The surface this binder covers is mostly β-strand, edged by loops and a short piece of helix. It is chemically mixed: acidic side chains sit close to greasy ones, with a few histidines and an arginine nearby. A binder here has to offer positive charge in some places, oily surface in others, and a close fit throughout. The target is an FeS cluster biogenesis domain-containing protein, and the sequence used may be one domain of it.

Target sequence: MRLKERELITVYLKKHLVTENSDGDETIIYSDKSVELKMNVQNAGGTVNAQIYGMRLPYIKACKYQGLVIKEGENELDGLCVFVESEDRPDYHIQSIQTFSTHLNIMIERL

The binder is a nanobody, a single antibody domain that reaches its target mainly through three loops, CDR1, CDR2 and CDR3, held on a framework. Residues are numbered sequentially along each chain, not by an antibody scheme.

Starting design: DVQLQASGGGSVQAGGSLRLSCVASQNISLFPLLGWYRQVPGSQRERVALITGANLLYAGSVEGRFTISRDNAKNSIYLQMNNLKPEDSAVYYCRATHDDAYWGQGTQVTVSS

A model of the two together, with the target as the first chain:
């Protein structure tokens, strides 16, 4: 598979970090540093995704990515600024990464 | 709501091993924070191990002896406990957090010297 440039949007990847809130519970925050990436981003659909995500499906986007920055087993739950500016808090996070020979399928969930 | 069912506890001699399991009623692949905590009567509940995406975090007292893992197909979280010590005796609770935190009912681990 080869992604065409006109099918891509710019997104910004931010590493997630674990911290403690005032009650001592672990929470996730995101790094101020970002990495600019290009992705195809589409709404998630179909019966398989509906079975996986259930009532959360309207908050899921299906992405395709060709590059070396994101890797399965490394970037799960990292934040993505998709429809917000690179300086903003991420509006999505990575839910799953599936590796194919030519690209990654990345499912992201709105925060 | 998410229901978590913890199991696998028991009595074992020091140096032994146990594997704890926690089965969720919903798809745990959607949960950013999954973990095991433990509590001894009269003490505060303490974090033992945590999964957050690709990252694994351990309390210093269990690092190298305990391994947290997950099986998304079985909606399960595990804690493999090796080289158990009497000070590991506690009730172990699993936890899953998305927006709210959900706790399992606990499973007792007793390690005799």
């Amino acid at each position: 598979m080869r992604l065409k440039e006109r099918e891509l949007i710019t997104v910004y990847l931010k590493k997630h970090l674990v911290t403690e809130n005032s009650d001592g519970d672990e929470t996730i925050i995101y790094s101020d540093k970002s990495v600019e990436l290009k992705m195809n981003v589409q709404n998630a659909g179909g019966t398989v995704n509906a079975q996986i995500y259930g009532m959360r499906l309207p908050y899921i986007k299906a992405c395709k990515y060709q590059g070396l920055v994101i890797k399965e087993g490394e970037n799960e739950l990292d934040g993505l600024c998709v429809f917000v500016e690179s300086e903003d808090r991420p509006d999505y996070h990575i839910q799953s990464i599936q590796t194919f020979s030519t690209h990654l399928n990345i499912m992201i969930e709105r925060l | 709501d998410v229901q978590l069912q913890a199991s696998g506890g028991g009595s074992v001699q020091a140096g032994g091993s146990l594997r704890l399991s926690c089965v969720a009623s919903q798809n745990i692949s959607l949960f950013p924070l999954l973990g095991w905590y433990r509590q001894v009567p009269g003490s505060q509940r303490e974090r033992v191990a945590l999964i957050t995406g690709a990252n694994l975090l351990y309390a210093g007292s269990v690092e190298g002896r305990f391994t947290i893992s997950r099986d998304n197909a079985k909606n399960s979280i595990y804690l493999q406990m090796n080289n158990l010590k009497p000070e590991d005796s506690a009730v172990y609770y699993c936890r899953a957090t998305h927006d709210d935190a959900y706790w399992g009912q606990g499973t007792q681990v007793t390690v005799s010297s």

All structures and outcomes here are computed by a prediction model; none has been tested in the laboratory.

In the starting model, CDR1 lies over the target's Y53, Q95, L77, E26 and I28. CDR2 covers H16, V18, G73 and E74. In CDR3, R95 faces the acids D25 and E26, while H98 reaches E109. From the framework, R47 and Y37 also contact E26. Each design below changes one or two binder residues in the template, the best design so far, and is compared with it.

The first design carries two replacements, L33F in CDR1 and H98Y in CDR3. L33 packs against the target's E26 and I28, and H98 hydrogen-bonds to E109. Both newcomers are larger aromatic residues. The pair underperforms in silico, so the template stays as it was. The model places neither new side chain reliably, so their contacts can't be read. Extra bulk at 33 or the loss of histidine at 98 could each contribute, and this design cannot separate them.

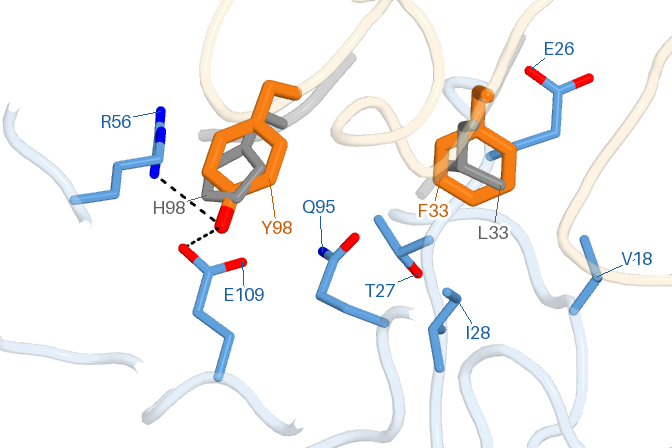
Close-up of L33F and H98Y, with the old side chains gray, the new ones orange and the target's residues, including E26, I28, R56 and E109, blue. These views use one predicted model apiece and draw its polar contacts as dashes; the text counts only contacts that most of the models share.

The next design tests position 98 alone, with H98P. The histidine's hydrogen bond to the target's E109 is again at stake. This design is a poorer predicted binder, and the template keeps H98. The position of P98 is uncertain, but proline's side chain cannot hydrogen-bond, which probably matters beside a polar partner such as E109.

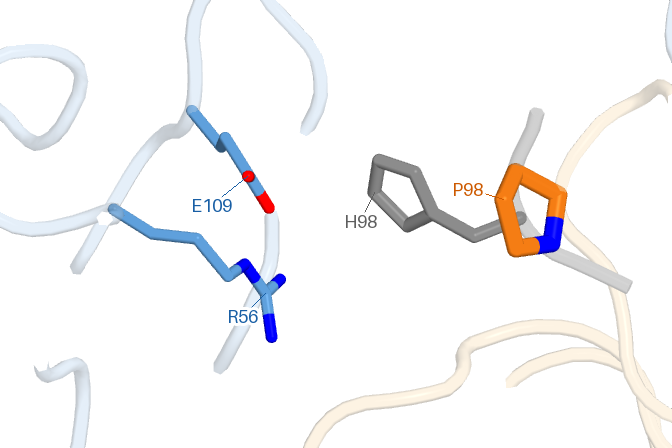
Close-up of H98P near the target's R56 and E109.

L57F moves to the end of CDR2, where L57 packs on the target's V18. Both residues are hydrophobic, but phenylalanine is bigger and flat. Predicted affinity is lower, and L57 is retained. No dependable placement of F57 emerges; a likely reading is that the larger ring fits less well beside V18 than leucine does.

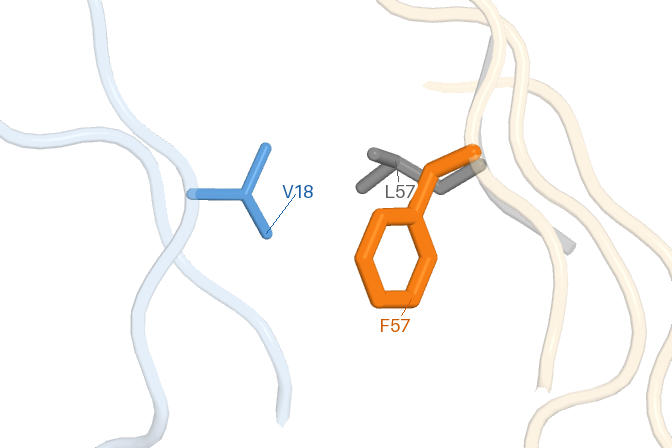
Close-up of L57F beside the target's V18.

Now two replacements come together: P32W in CDR1 and H98R in CDR3. P32 packs on the target's L77, and H98 holds its bond to E109. The design is predicted to be tolerated, coming out level with the template, which is not changed. W32 spreads over E26, T27, I28 and L77, while R98 packs on R56, a residue of like charge. Elsewhere, R47 gains a salt bridge with E20 and N55 a hydrogen bond to H16, but L30 loses its backbone bond to Q95, L33 its packing on I28, and A54 its packing on G73. The gains and losses may roughly cancel.

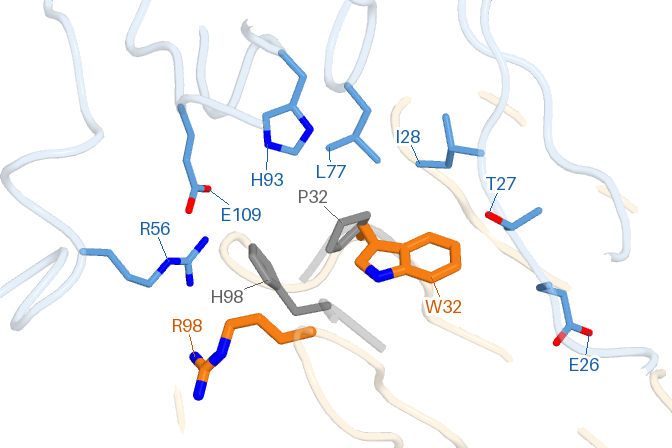
Close-up of P32W and H98R with the target's E26, L77, R56 and E109 among the residues drawn.

L30N and T52G are also made as a pair. L30 in CDR1 packs on the target's Y53 and Q95, and its backbone hydrogen-bonds to Q95. T52 in CDR2 packs on V18 and hydrogen-bonds to H16 through both side chain and backbone. The combination is predicted to be strongly damaging, and neither replacement is kept. The model is unsure where either new residue sits. Swapping a greasy side chain for a polar one and removing another altogether probably costs packing, though the share owed to each is unknown.

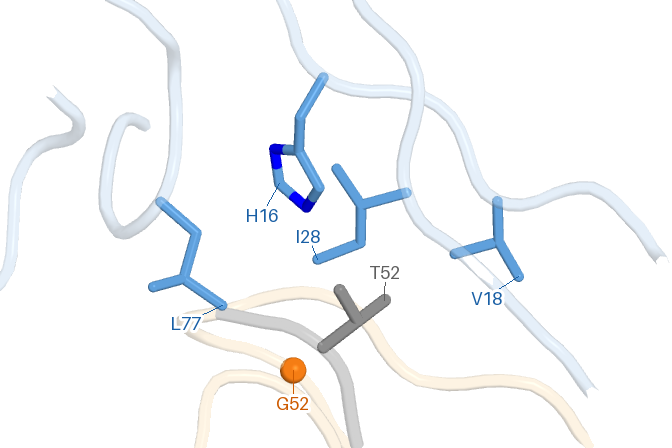
Close-up of T52G, laid onto the earlier design's pose, with the target's H16, V18, I28 and L77.

Another pair follows, P32R and R95A. The first puts a positive charge where P32 packs on the target's L77; the second takes one away where R95 packs on D25 and forms salt bridges with D25 and E26. This design falls far behind in the prediction, and the template keeps P32 and R95. Neither new side chain is placed with confidence. Losing the charge that faces two acids is a plausible part of the cost, but the pair alone cannot prove it.

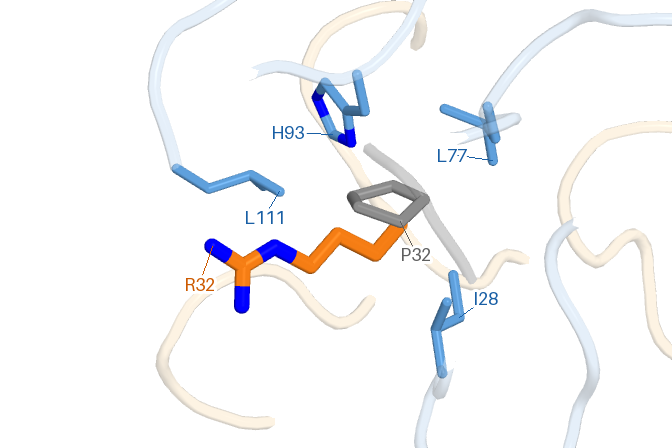
Close-up of P32R, laid onto the earlier design's pose, with the target's I28, L77, H93 and L111.

P32D tests a negative charge at position 32, again in place of the proline that packs on the target's L77. It comes out behind in the prediction, and P32 remains. The pose of D32 is not reliable enough to interpret in detail. A charged group beside a hydrophobic leucine, with acidic E26 also in the neighborhood, is probably unfavorable.

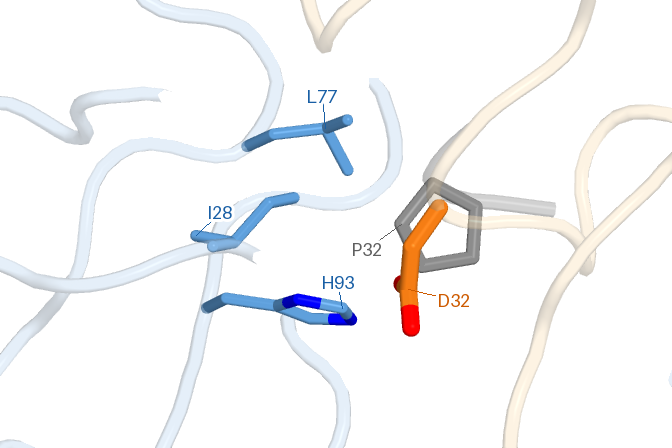
Close-up of P32D, laid onto the earlier design's pose, with the target's I28, L77 and H93.

R95S returns to CDR3 and changes R95 by itself, exchanging the arginine that faces the target's D25 and E26 for a small, neutral residue. This replacement is predicted to be damaging, so R95 stays. S95 has no settled position in the model. Serine cannot form a salt bridge, and the loss of that charge pairing is the simplest explanation.

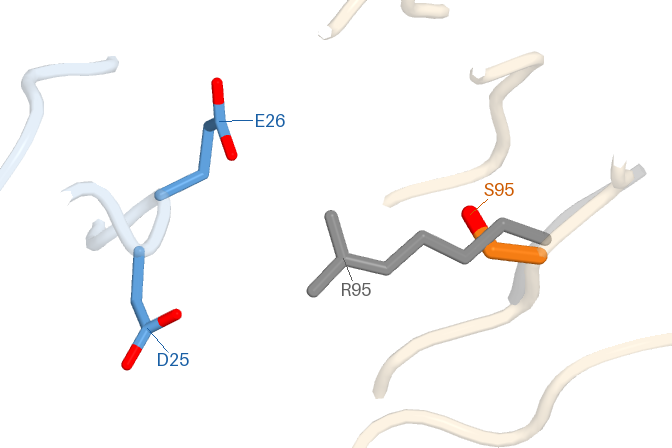
Close-up of R95S facing the target's D25 and E26.

S29F replaces a small polar residue in CDR1 with a large aromatic one. S29 makes only a marginal approach to the target's Q95. The design outperforms the template in silico, and F29 is carried forward. The new ring packs on I52, Y53, Q95 and S96, and the backbone at 29 hydrogen-bonds to Q95, while the backbone of L30 gives up its own bond to that residue. The broad new aromatic contact is the likely source of the gain.

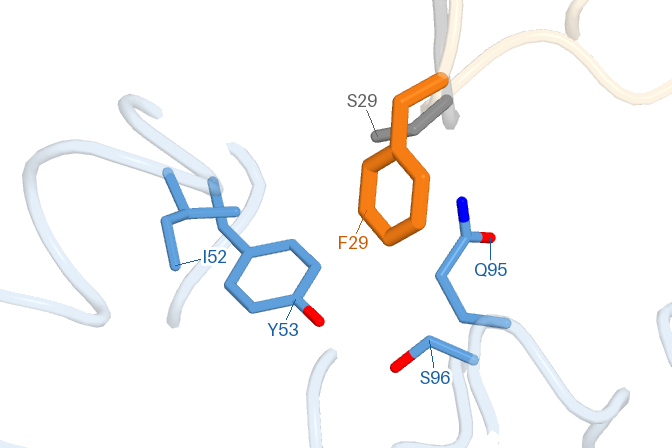
Close-up of S29F with the target's I52, Y53, Q95 and S96.

With F29 in the template, P32T and T97Q are introduced together. P32 packs on the target's L77; T97, in CDR3, has no lasting contact with the target. This design is a better predicted binder, and both replacements join the template. T32 still packs on L77, and Q97 only grazes E26. T52 now packs on H16 and H98 on R56, while L33 loses I28 and H98 loses its bond to E109. These modest shifts don't clearly explain the improvement, nor show which replacement deserves the credit.

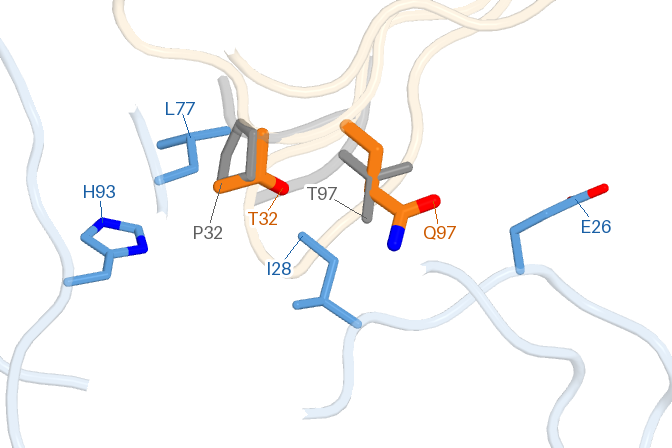
Close-up of P32T and T97Q with the target's E26, I28, L77 and H93.

G53N gives CDR2 a side chain where it had none. G53 sits close to the target's H16, E76 and L77 without packing firmly on any of them. Predicted affinity is much lower, and the glycine stays. N53 cannot be positioned with confidence, but there is probably little room for a side chain at this point.

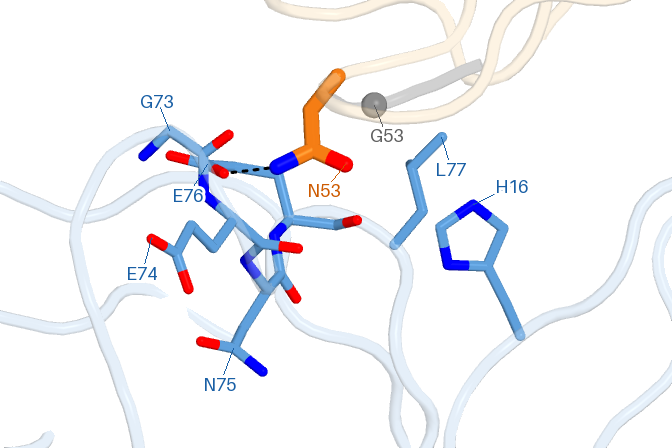
Close-up of G53N with the target's H16, E74, E76 and L77 among the residues drawn.

One residue along, A54G takes away a side chain instead. In the current template, A54 packs on the target's E74. The design underperforms, and A54 is retained. G54 makes only slight contact with G73, E74 and E76, and R95 loses its salt bridge with E26. Alanine's methyl group is small, but its packing probably counts here.

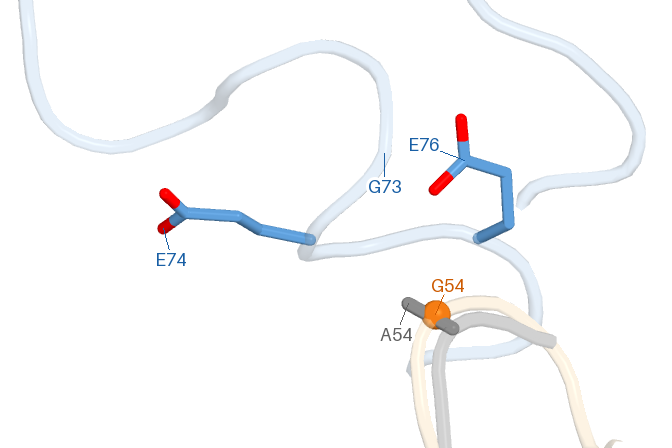
Close-up of A54G with the target's G73, E74 and E76.

L30V shortens a greasy side chain in CDR1. In this template L30 packs on the target's Y53 and R56, and its backbone hydrogen-bonds to R56. The shorter residue is predicted to be damaging, so the leucine stays. V30 still packs on R56 but loses Y53 and the backbone bond, and H98 loses both its packing on R56 and its hydrogen bond to it. Valine is probably too short to fill the space leucine does.

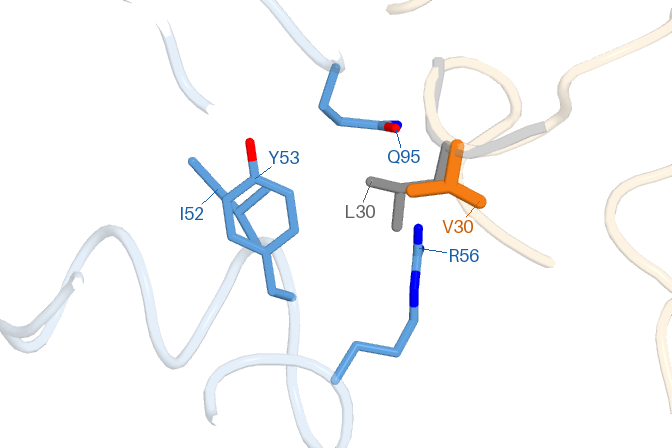
Close-up of L30V with the target's I52, Y53, R56 and Q95.

G53Y returns to the glycine in CDR2 near the target's H16, E76 and L77, this time with a large aromatic side chain. The design is a far poorer predicted binder, and G53 remains in place. Y53 of the binder has no trustworthy pose, but crowding is again the likely problem.

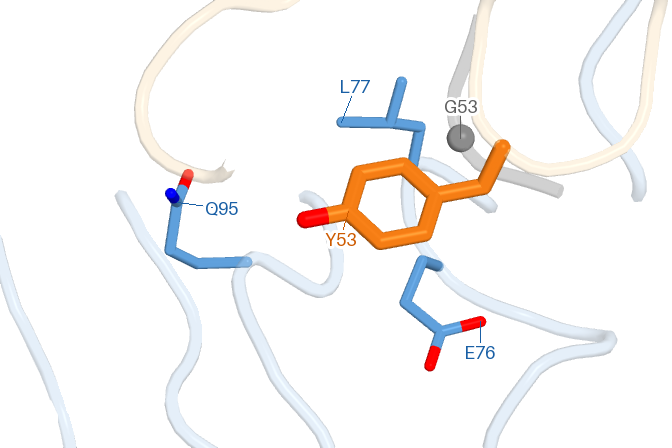
Close-up of G53Y with the target's E76, L77 and Q95.

T32N exchanges one uncharged polar residue in CDR1 for another, slightly larger one. T32 packs on the target's L77. The asparagine comes out ahead in the prediction and enters the template. N32 keeps the packing on L77; elsewhere, L50 now packs on V18 and H98 regains its bond to E109, while T52 loses its packing on H16 and R95 its salt bridge with E26. The contacts at position 32 itself are unchanged, so they do not explain the gain; the recovered H98 bond may help.

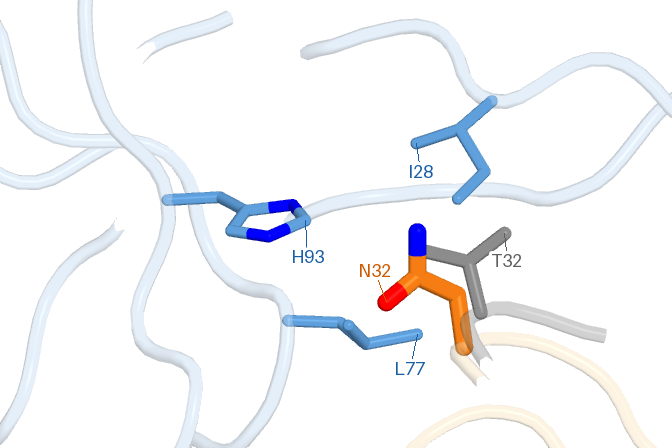
Close-up of T32N with the target's I28, L77 and H93.

L50Y puts a bulky aromatic residue with a polar hydroxyl in CDR2, where L50 packs on the target's V18. The design is predicted to be severely damaging, and L50 stays. The model offers no clear placement for Y50. The added size is a probable cause, since leucine already fits against V18.

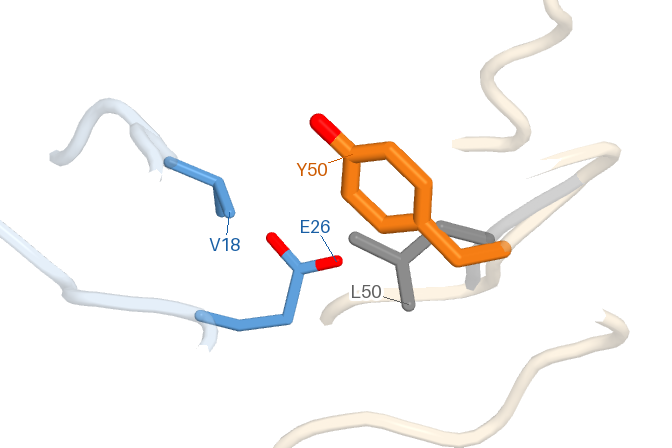
Close-up of L50Y, laid onto the earlier design's pose, with the target's V18 and E26.

The best design overall is therefore the starting nanobody with S29F, P32N and T97Q. It is predicted to be a far better binder than the starting design, although its modelled interface carries only moderate confidence.

Final design: DVQLQASGGGSVQAGGSLRLSCVASQNIFLFNLLGWYRQVPGSQRERVALITGANLLYAGSVEGRFTISRDNAKNSIYLQMNNLKPEDSAVYYCRAQHDDAYWGQGTQVTVSS

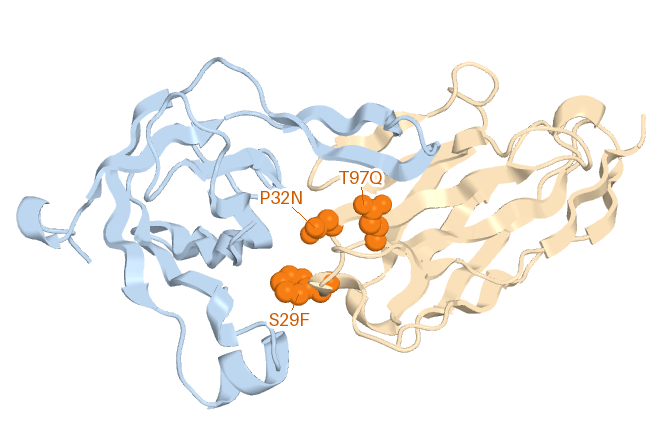
The whole final complex, with the target pale blue, the binder pale orange and the side chains that differ from the start shown as orange spheres.

What does this target want from a binder? The predictions favor a CDR1 with a large aromatic residue at 29, lying over the target's Q95 and S96, and a full-length leucine at 30 against Y53 and R56. At 32, beside L77, they favor a small, uncharged polar residue, asparagine over threonine. Aspartate does worse there; arginine was tried only alongside the loss of R95, so its own effect is unknown.

CDR2 needs a close fit. The predictions favor glycine at 53, with no side chain at all, alanine at 54, and leucine at 50 and 57 near V18, where larger aromatic residues do worse. T52 is worth keeping for its contacts with H16 and V18, though its only replacement came together with one at L30.

In CDR3, histidine at 98 can reach both E109 and R56, and proline is a poor substitute. Arginine at 95 suits the acidic D25 and E26, and serine does worse in the starting design; yet the final model shows no firm contact for R95, so its role there is less certain. The benefit of glutamine at 97 is unproven, because it arrived with another replacement. The framework's R47 and Y37 both contact E26 in the final model and were never varied, so keeping them is the cautious choice.

Above all, the predictions advise against adding bulk in CDR2 where the fit is already close, trimming the greasy side chain at 30, or removing positive charge that faces the target's acids without checking what replaces it.